Fitting an antibody Fv to a Bacillus 3'-5' exonuclease

The site on this Bacillus 3'-5' exonuclease posed a problem of mixed chemistry. Acidic loops, lysines, exposed backbone and hydrophobic side chains lay close together, and an antibody Fv had to meet them all without burying unpaired polar groups.

The target sequence, possibly one domain of the enzyme: MELFKGKVVCPMCHGNGLIFKAKIKNEETILYICDECDATWERDNAIRISNFIELSSVLKKSNSVYSDILNLGYDWYNE

The starting Fv: VH: QVQLVQSGAEVKKPGSSVKVSCKASGYTFPRIKIHWVRQAPGQGLEWMGWILTYYGETQYNEKFKGRVTITADKSTSTAYMELSSLRSEDTAVYYCARAHHGFAYWGQGTTVTVSS VL: DIQMTQSPSSLSASVGDRVTITCKASQNIGDNVAWYQQKPGKAPKSLISSFNELQSGVPSRFSGSGSGTDFTLTISSLQPEDFATYFCQQNRDRAKTFGQGTKVEIK

The two are predicted to dock like this:
Amino acid sequence: MELFKGKVVCPMCHGNGLIFKAKIKNEETILYICDECDATWERDNAIRISNFIELSSVLKKSNSVYSDILNLGYDWYNE
Amino acid sequence: QVQLVQSGAEVKKPGSSVKVSCKASGYTFPRIKIHWVRQAPGQGLEWMGWILTYYGETQYNEKFKGRVTITADKSTSTAYMELSSLRSEDTAVYYCARAHHGFAYWGQGTTVTVSS
Amino acid sequence: DIQMTQSPSSLSASVGDRVTITCKASQNIGDNVAWYQQKPGKAPKSLISSFNELQSGVPSRFSGSGSGTDFTLTISSLQPEDFATYFCQQNRDRAKTFGQGTKVEIK
Repeated sequence: MELFKGKVVCPMCHGNGLIFKAKIKNEETILYICDECDATWERDNAIRISNFIELSSVLKKSNSVYSDILNLGYDWYNE
Repeated sequence: QVQLVQSGAEVKKPGSSVKVSCKASGYTFPRIKIHWVRQAPGQGLEWMGWILTYYGETQYNEKFKGRVTITADKSTSTAYMELSSLRSEDTAVYYCARAHHGFAYWGQGTTVTVSS
Repeated sequence: DIQMTQSPSSLSASVGDRVTITCKASQNIGDNVAWYQQKPGKAPKSLISSFNELQSGVPSRFSGSGSGTDFTLTISSLQPEDFATYFCQQNRDRAKTFGQGTKVEIK
């Protein structure tokens, strides 16, 4: 897992994006989302090219929209 | 190396439309968001919306919903913002911007002047 | 939408002064604030992300602090090139909003 100043770098966009911890409004589910390409992971220990999901697919499944996503910050890896 | 190059200044009449382009160079246009932000003379920055260029998915600021359309052409690495039903208060510099650990890459701006 | 209110709207300062600009969010945004510098006729330049992370090439005299609803940009010793307008921006919601700006002018 590549880091930039302690923040997790997205493997999908060649290091252009950082992964933020997120939740969908009114849901308990925690997501890890690239701020550049929206590649998404459901677990903090599995940020790999092989297991990303598309944020659009996650939103469709939860009947949610992009504005329902709450950014919980970038420093989650060091917690 | 990374550049966002915007189309040139435009003078428009009220009620018309404007379409501003933003061409990305120095990287491919696959999985990125392009944001649009405007600034009226002597005013602050106002976020208009974004497009995820890979999927064409968009989110708009509610203030502009119904008047703004953001699109992208992956084959040319170009994003577009079209604002319709122009009013004099739409006179502003329009910027495209891309995140890279914050909004690190900004276009040079496109001045749009709306006058009779 | 989350509103960001900056204060002051303008200030006058001399080279070497310590300058403080504040930004207040209408609701708790955690650490999700960024700061930008803009000079006349130029696009904004990113200074700080995640409330306190300096962008590459930004001088160490710039610093950010705060959390929740109250955030501060500090310039520890103002330099001639720092006369500009400064904006905060929230990143809590996907719908981005900016503060109104603070113009820093030479006294």

All structures and effects came from computation, and none was measured experimentally. H: and L: mark the antibody's heavy and light chains, each numbered sequentially, and unprefixed residues belong to the target. Each variant was compared with the parent sequence, meaning the best design up to that point.

The first variant was H:Q59D in CDR-H2, where the glutamine only grazed Tyr66 and Ser67. It was expected to leave binding as it was, and was not kept. The aspartate rested against Tyr66, while L:Arg94 reached Ser67 but lost its Asp38 salt bridge and its contact with Ile69. These changes may have cancelled out.

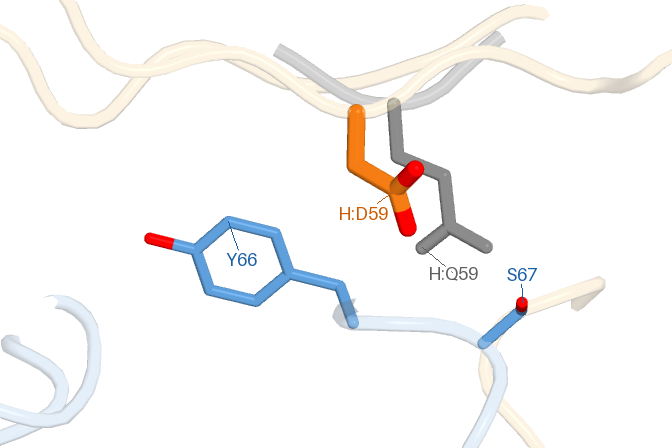
H:Q59D near Tyr66 and Ser67, with the old side chain in gray, the new one in orange and target residues in blue. Only one of the repeated predictions is pictured each time, with dashes for its possible hydrogen bonds; some don't hold up in repeat predictions, and the text doesn't count them.

Next came H:R31I + H:W50M + H:H100L + H:H101M. H:Arg31 had bonded to the Cys37 backbone and paired with Glu54, H:Trp50 lay against Tyr66, H:His100 hydrogen-bonded to Asn16, and H:His101 touched Phe4 and Leu18. With these substitutions, predicted recognition deteriorated sharply, and the parent stayed. No reliable complex could be modelled. Losing polar bonds and aromatic surface across three loops was probably too much, though no single substitution could be blamed.

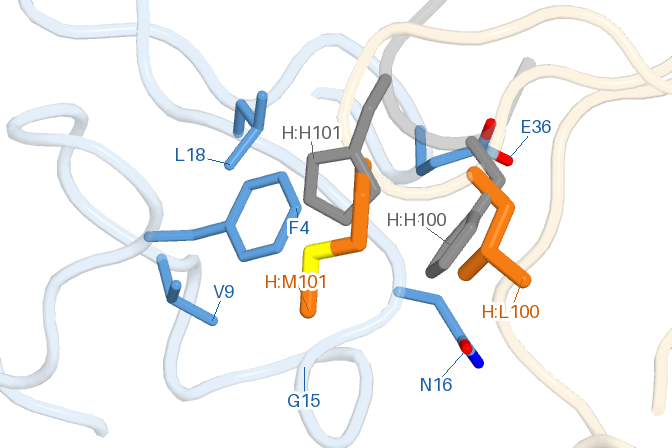
H:H100L and H:H101M near Phe4, Gly15, Asn16, Leu18 and Glu36.

H:I32T + H:E57A replaced a CDR-H1 isoleucine touching Glu36 and a CDR-H2 glutamate hydrogen-bonded to Tyr66. The modelled affinity was conserved, so the parent stood. The threonine hardly reached Glu36, the alanine still contacted Tyr66, and L:Leu54 lost its backbone bond to Lys5. Neither original side chain seemed essential.

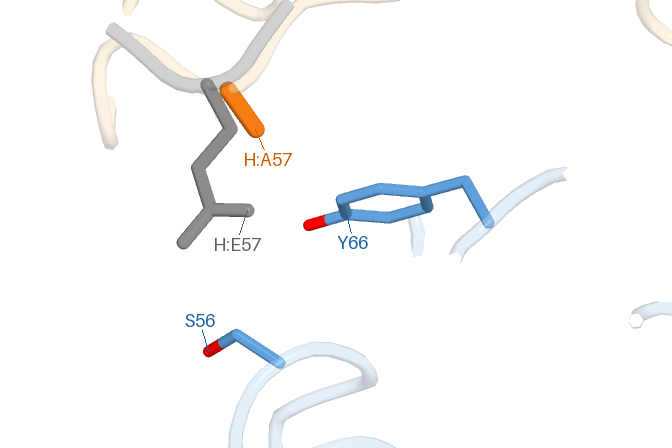
H:E57A beside Ser56 and Tyr66.

H:R31W + H:H100N changed the arginine that held Cys37 and Glu54 and the histidine on Asn16. The pair appeared inconsequential for predicted binding and was set aside. The tryptophan spread over Met12, Cys13 and Cys37, while the asparagine only brushed Asp35 and Glu36. Hydrogen bonds from H:Tyr55 to Glu54 and H:Arg98 to Asn16 also disappeared. Packing against the sulfur-containing residues plausibly made up for the polar losses.

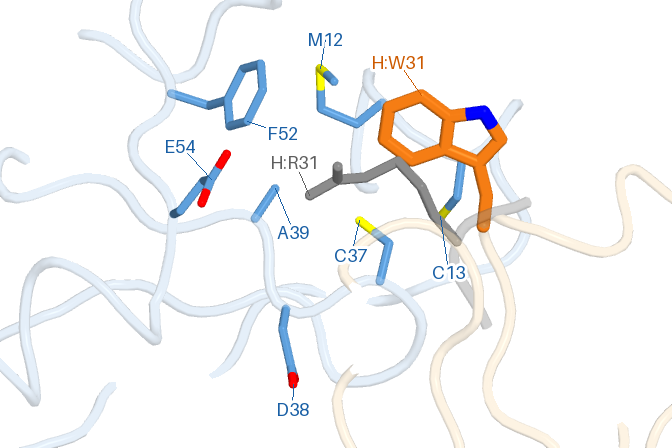
H:R31W among Met12, Cys13, Cys37 and Glu54.

In L:E53D + L:R94F, the CDR-L2 glutamate had been paired with Lys7, and the CDR-L3 arginine had bridged to Asp38 while lying against Tyr66 and Ile69. This variant was expected to improve binding and became the parent sequence. The aspartate kept the Lys7 salt bridge, and both the phenylalanine and H:Gln59 settled against Tyr66. An aromatic partner may have suited Tyr66 better than a flexible cation, especially with H:Lys33 already serving Asp38, but the two substitutions were not tested apart.

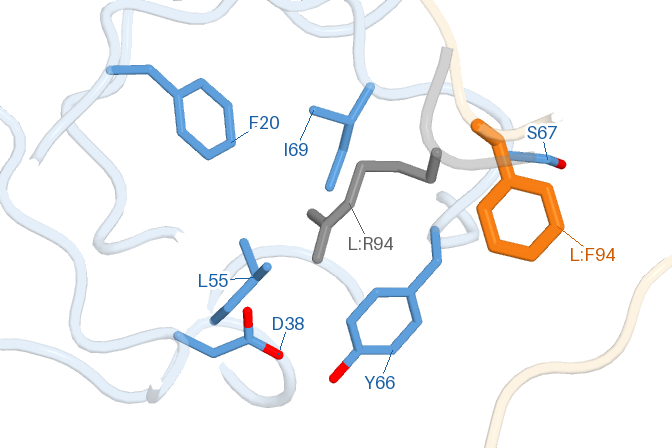
L:R94F with Asp38, Tyr66, Ser67 and Ile69.

H:R98L, at the base of CDR-H3, removed a hydrogen bond to Asn16 and a salt bridge to Glu36. Predicted recognition continued essentially unaltered, and the arginine was retained. The leucine made only slight contact with Glu36. Exposed salt bridges often barely repay the cost of shedding water, which could explain why this one was dispensable.

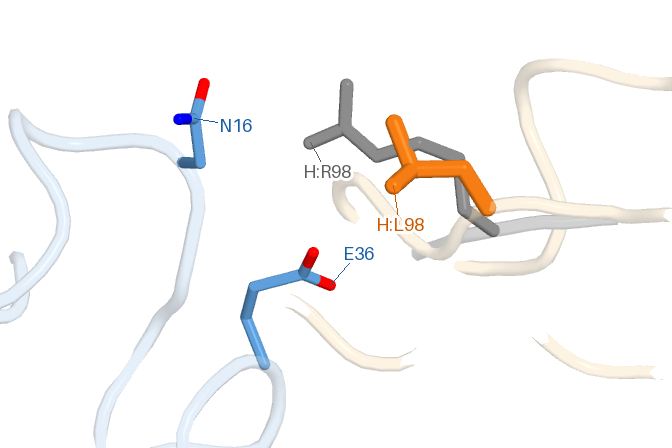
H:R98L near Asn16 and Glu36.

H:R31N + H:K33L + H:L52K + H:E57T altered two heavy-chain loops. H:Arg31 had engaged Met12, Cys37 and Glu54, and H:Lys33 had a backbone bond to Glu36 and a salt bridge to Asp38. H:Leu52 touched Cys37, and H:Glu57 bonded to Ser56 and Tyr66. The computed affinity was compromised, and the variant was dropped. The asparagine touched Cys13 and Cys37, the leucine skimmed Asp35 and Glu36, the new lysine met Asp38 without a salt bridge, and the threonine found no stable partner. L:Asn91 also lost its bond to Asn71. Since positions 31 and 57 had tolerated other replacements, the loss of H:Lys33 or H:Leu52 was a reasonable suspect.

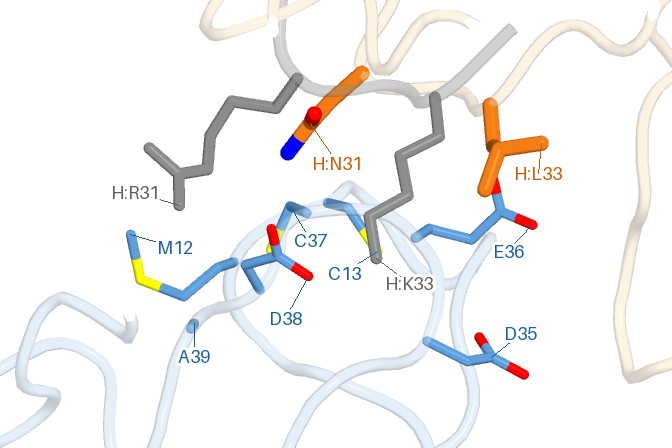
H:R31N and H:K33L near Cys13, Glu36, Cys37 and Asp38.

H:K33T + H:Q59Y + H:A99G + L:R92G involved the same lysine, the glutamine on Tyr66, an alanine grazing Asn16, Asp35 and Glu36, and an arginine making two hydrogen bonds to the Asn71 backbone. The combination appeared severely detrimental to predicted binding and was discarded. It gave no dependable binding geometry, so its contacts could not be read. Losing the lysine may again have mattered, and two new glycines could have loosened both CDR3 loops.

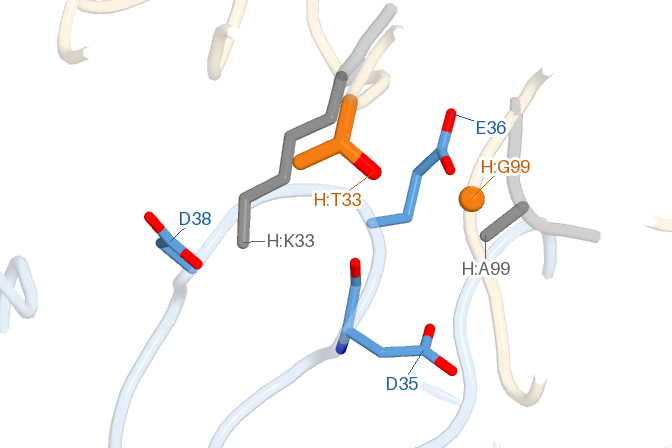
H:K33T and H:A99G near Asp35, Glu36 and Asp38, with the variant laid onto the parent's pose.

H:H101G removed a CDR-H3 histidine that touched Phe4 and Leu18 and bonded to the Gly15 backbone. It was expected to improve binding greatly and was carried forward. The glycine backbone hydrogen-bonded to Asp35, H:Ala99 closed onto Asp35, and H:Phe29 reached Met12 and Cys13, although H:Arg98 and L:Arg92 each lost a hydrogen bond. In the new parent, H:His100 took over Phe4 and Leu18. The likely reason was that glycine's small size and backbone freedom let the loop seat more closely.

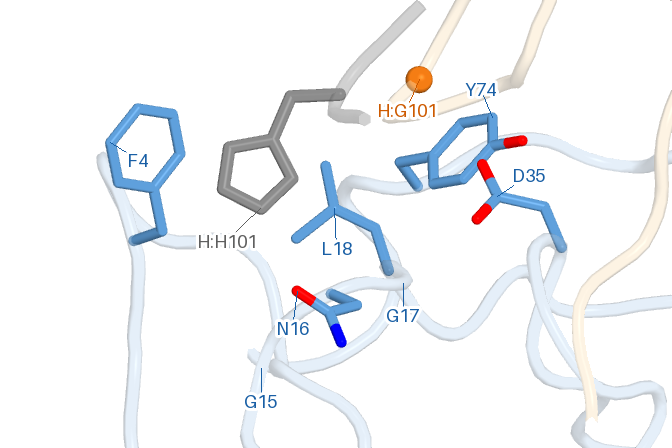
H:H101G among Phe4, Gly15, Leu18, Asp35 and Tyr74.

H:Y27K + L:S50Y changed a CDR-H1 tyrosine loosely touching Asn16 and Glu36 and a CDR-L2 serine against Tyr74. Modelled recognition stayed about level, leaving the parent in place. The lysine only brushed Asn16, while the new tyrosine contacted Lys7, Gly73, Tyr74 and Asp75, and L:Asp31 no longer sat near the like-charged Asp75. The contacts did not explain why this brought no gain.

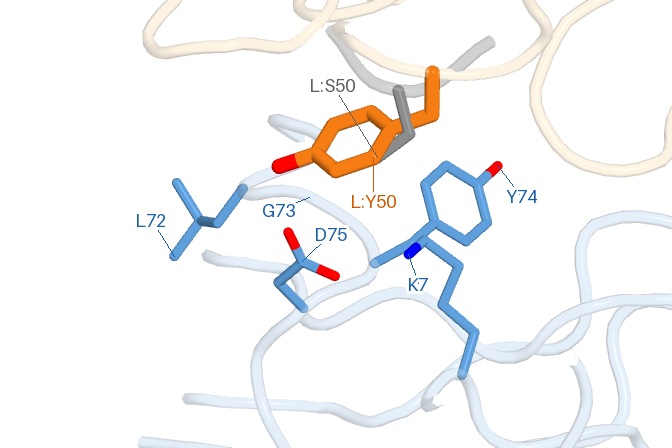
L:S50Y beside Lys7, Gly73, Tyr74 and Asp75.

L:R92L replaced a CDR-L3 arginine whose remaining link was a backbone-to-backbone bond with Asn71. It gave a weaker predicted affinity and was rejected. The leucine kept that bond and added contact with Leu70, but L:Asn32 traded its hydrogen bond to Asn71 for simple contact, and L:Asp93 lost a salt bridge to Lys25. The arginine may have supported the polar contacts around it.

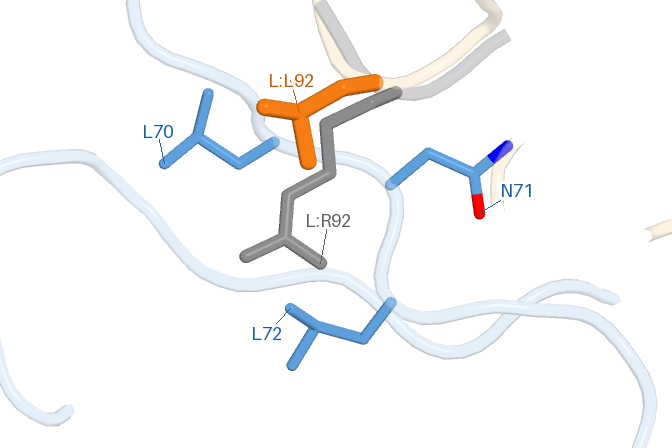
L:R92L next to Leu70, Asn71 and Leu72.

H:A99Y + L:F94N exchanged the alanine against Asp35 and the phenylalanine against Tyr66 and Ser67. The pair appeared detrimental to computed binding and was not adopted. The tyrosine still touched only Asp35, and the asparagine barely reached Tyr66 and Ile69. Despite a few new contacts elsewhere, H:Phe29 left Met12 and Cys13, and H:Glu57 stopped packing against Tyr66. Crowding in CDR-H3, loss of the aromatic ring, or both could have been responsible.

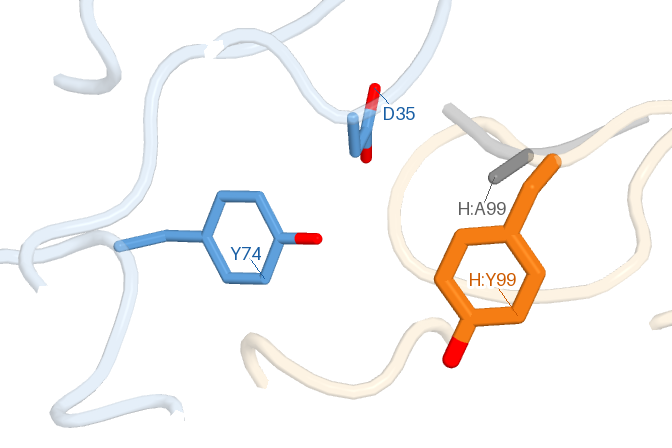
H:A99Y near Asp35 and Tyr74.

L:S50F was a lone substitution of the serine beside Tyr74. It was expected to weaken binding, so the serine stayed. The phenylalanine contacted only Tyr74, and H:Phe29 lost Met12, although L:Asp53 moved clear of Asp75. Tyrosine had been tolerated here alongside H:Y27K, so bulk alone was an unlikely cause. A ring without a hydroxyl may have suited the charged surroundings less well.

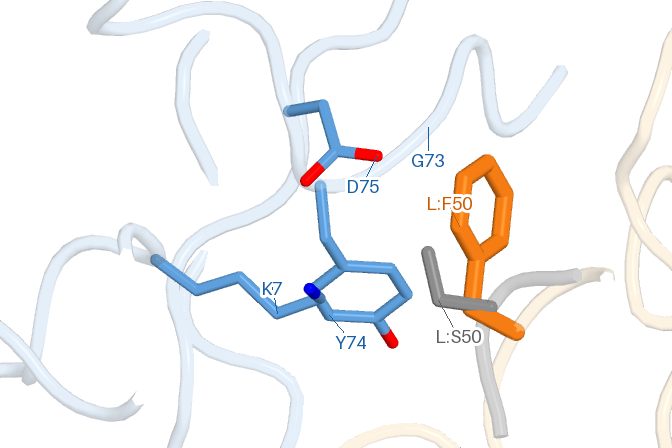
L:S50F beside Lys7, Gly73, Tyr74 and Asp75.

In H:I32L + H:T58A + H:H100F + L:D53E, the isoleucine had barely met Glu36 and the threonine had no lasting contact. The histidine lay on Phe4 and Leu18 and bonded to the Asn16 backbone, and the aspartate paired with Lys7 but sat near Asp75. Predicted recognition improved, and all four entered the parent sequence. Positions 32 and 58 remained peripheral. The phenylalanine covered Phe4, Asn16, Gly17 and Leu18, and the restored glutamate bridged both Lys5 and Lys7. H:Tyr27 gained a hydrogen bond to Glu36 and L:Asn91 one to Tyr74, while L:Asn32 lost one to Asn71. The more hydrophobic ring and the longer acid were plausible contributors, but neither was isolated.

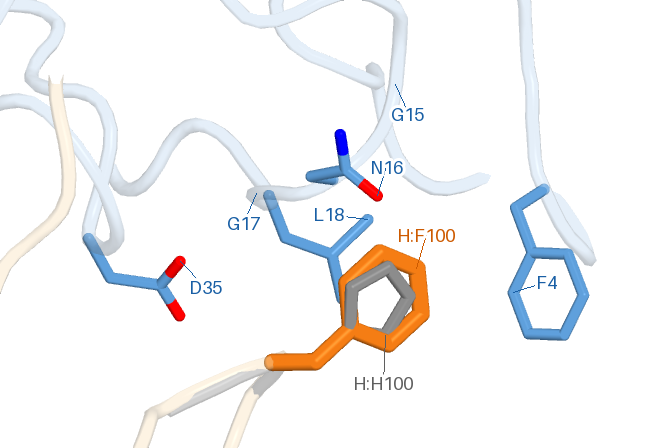
H:H100F with Phe4, Asn16, Gly17 and Leu18.

H:L32K + L:N32Q changed the leucine skimming Glu36 and a CDR-L1 asparagine that touched Asn71 and bonded to its backbone. The modelled affinity was conserved, and the parent was kept. The lysine barely engaged Glu36 despite its opposite charge. The glutamine bonded to Asn71 and extended to Gly73 and Tyr74, but H:Gly101 and L:Asn91 lost their hydrogen bonds to Tyr74, probably offsetting the extra contact.

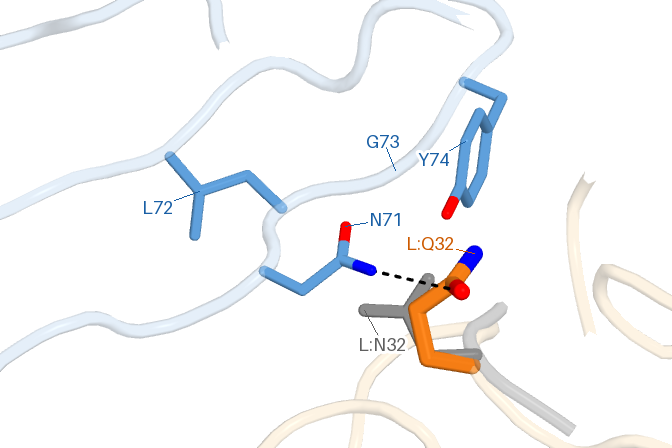
L:N32Q beside Asn71, Gly73 and Tyr74.

The best design overall carried H:I32L + H:T58A + H:H100F + H:H101G + L:R94F. It was predicted to bind far better than the starting Fv, with a confidently modelled interface.

Its sequence: VH: QVQLVQSGAEVKKPGSSVKVSCKASGYTFPRLKIHWVRQAPGQGLEWMGWILTYYGEAQYNEKFKGRVTITADKSTSTAYMELSSLRSEDTAVYYCARAFGGFAYWGQGTTVTVSS VL: DIQMTQSPSSLSASVGDRVTITCKASQNIGDNVAWYQQKPGKAPKSLISSFNELQSGVPSRFSGSGSGTDFTLTISSLQPEDFATYFCQQNRDFAKTFGQGTKVEIK

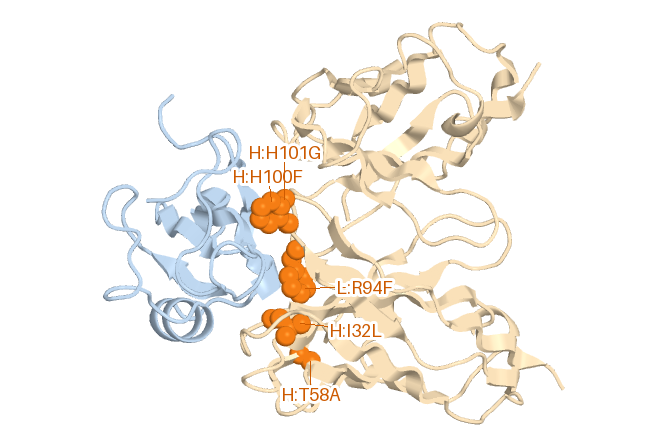
The final complex, with the target in pale blue, the binder in pale orange and side chains that differ from the start as orange spheres.

The predictions most clearly favored glycine at H:101, with its backbone bonded to Asp35 and Tyr74. With less direct evidence, they favored aromatic rings at H:100 for Phe4 and Leu18 and at L:94 for Tyr66, a small residue at H:99, and an acid at L:53 facing Lys5 and Lys7. The best design also kept H:Phe29 on Met12 and Cys13, H:Trp50 on Tyr66, H:Leu52 on Cys37, H:Lys33 on Glu36 and Asp38, and the hydrogen bonds from L:Asn32, L:Asn91 and L:Arg92 to Asn71. H:32, H:57 and H:98 looked tolerant of change, and H:31 accepted arginine or tryptophan. The models argued against phenylalanine at L:50, leucine at L:92, and sweeping changes that removed H:Lys33 or stripped polar contacts from several loops at once.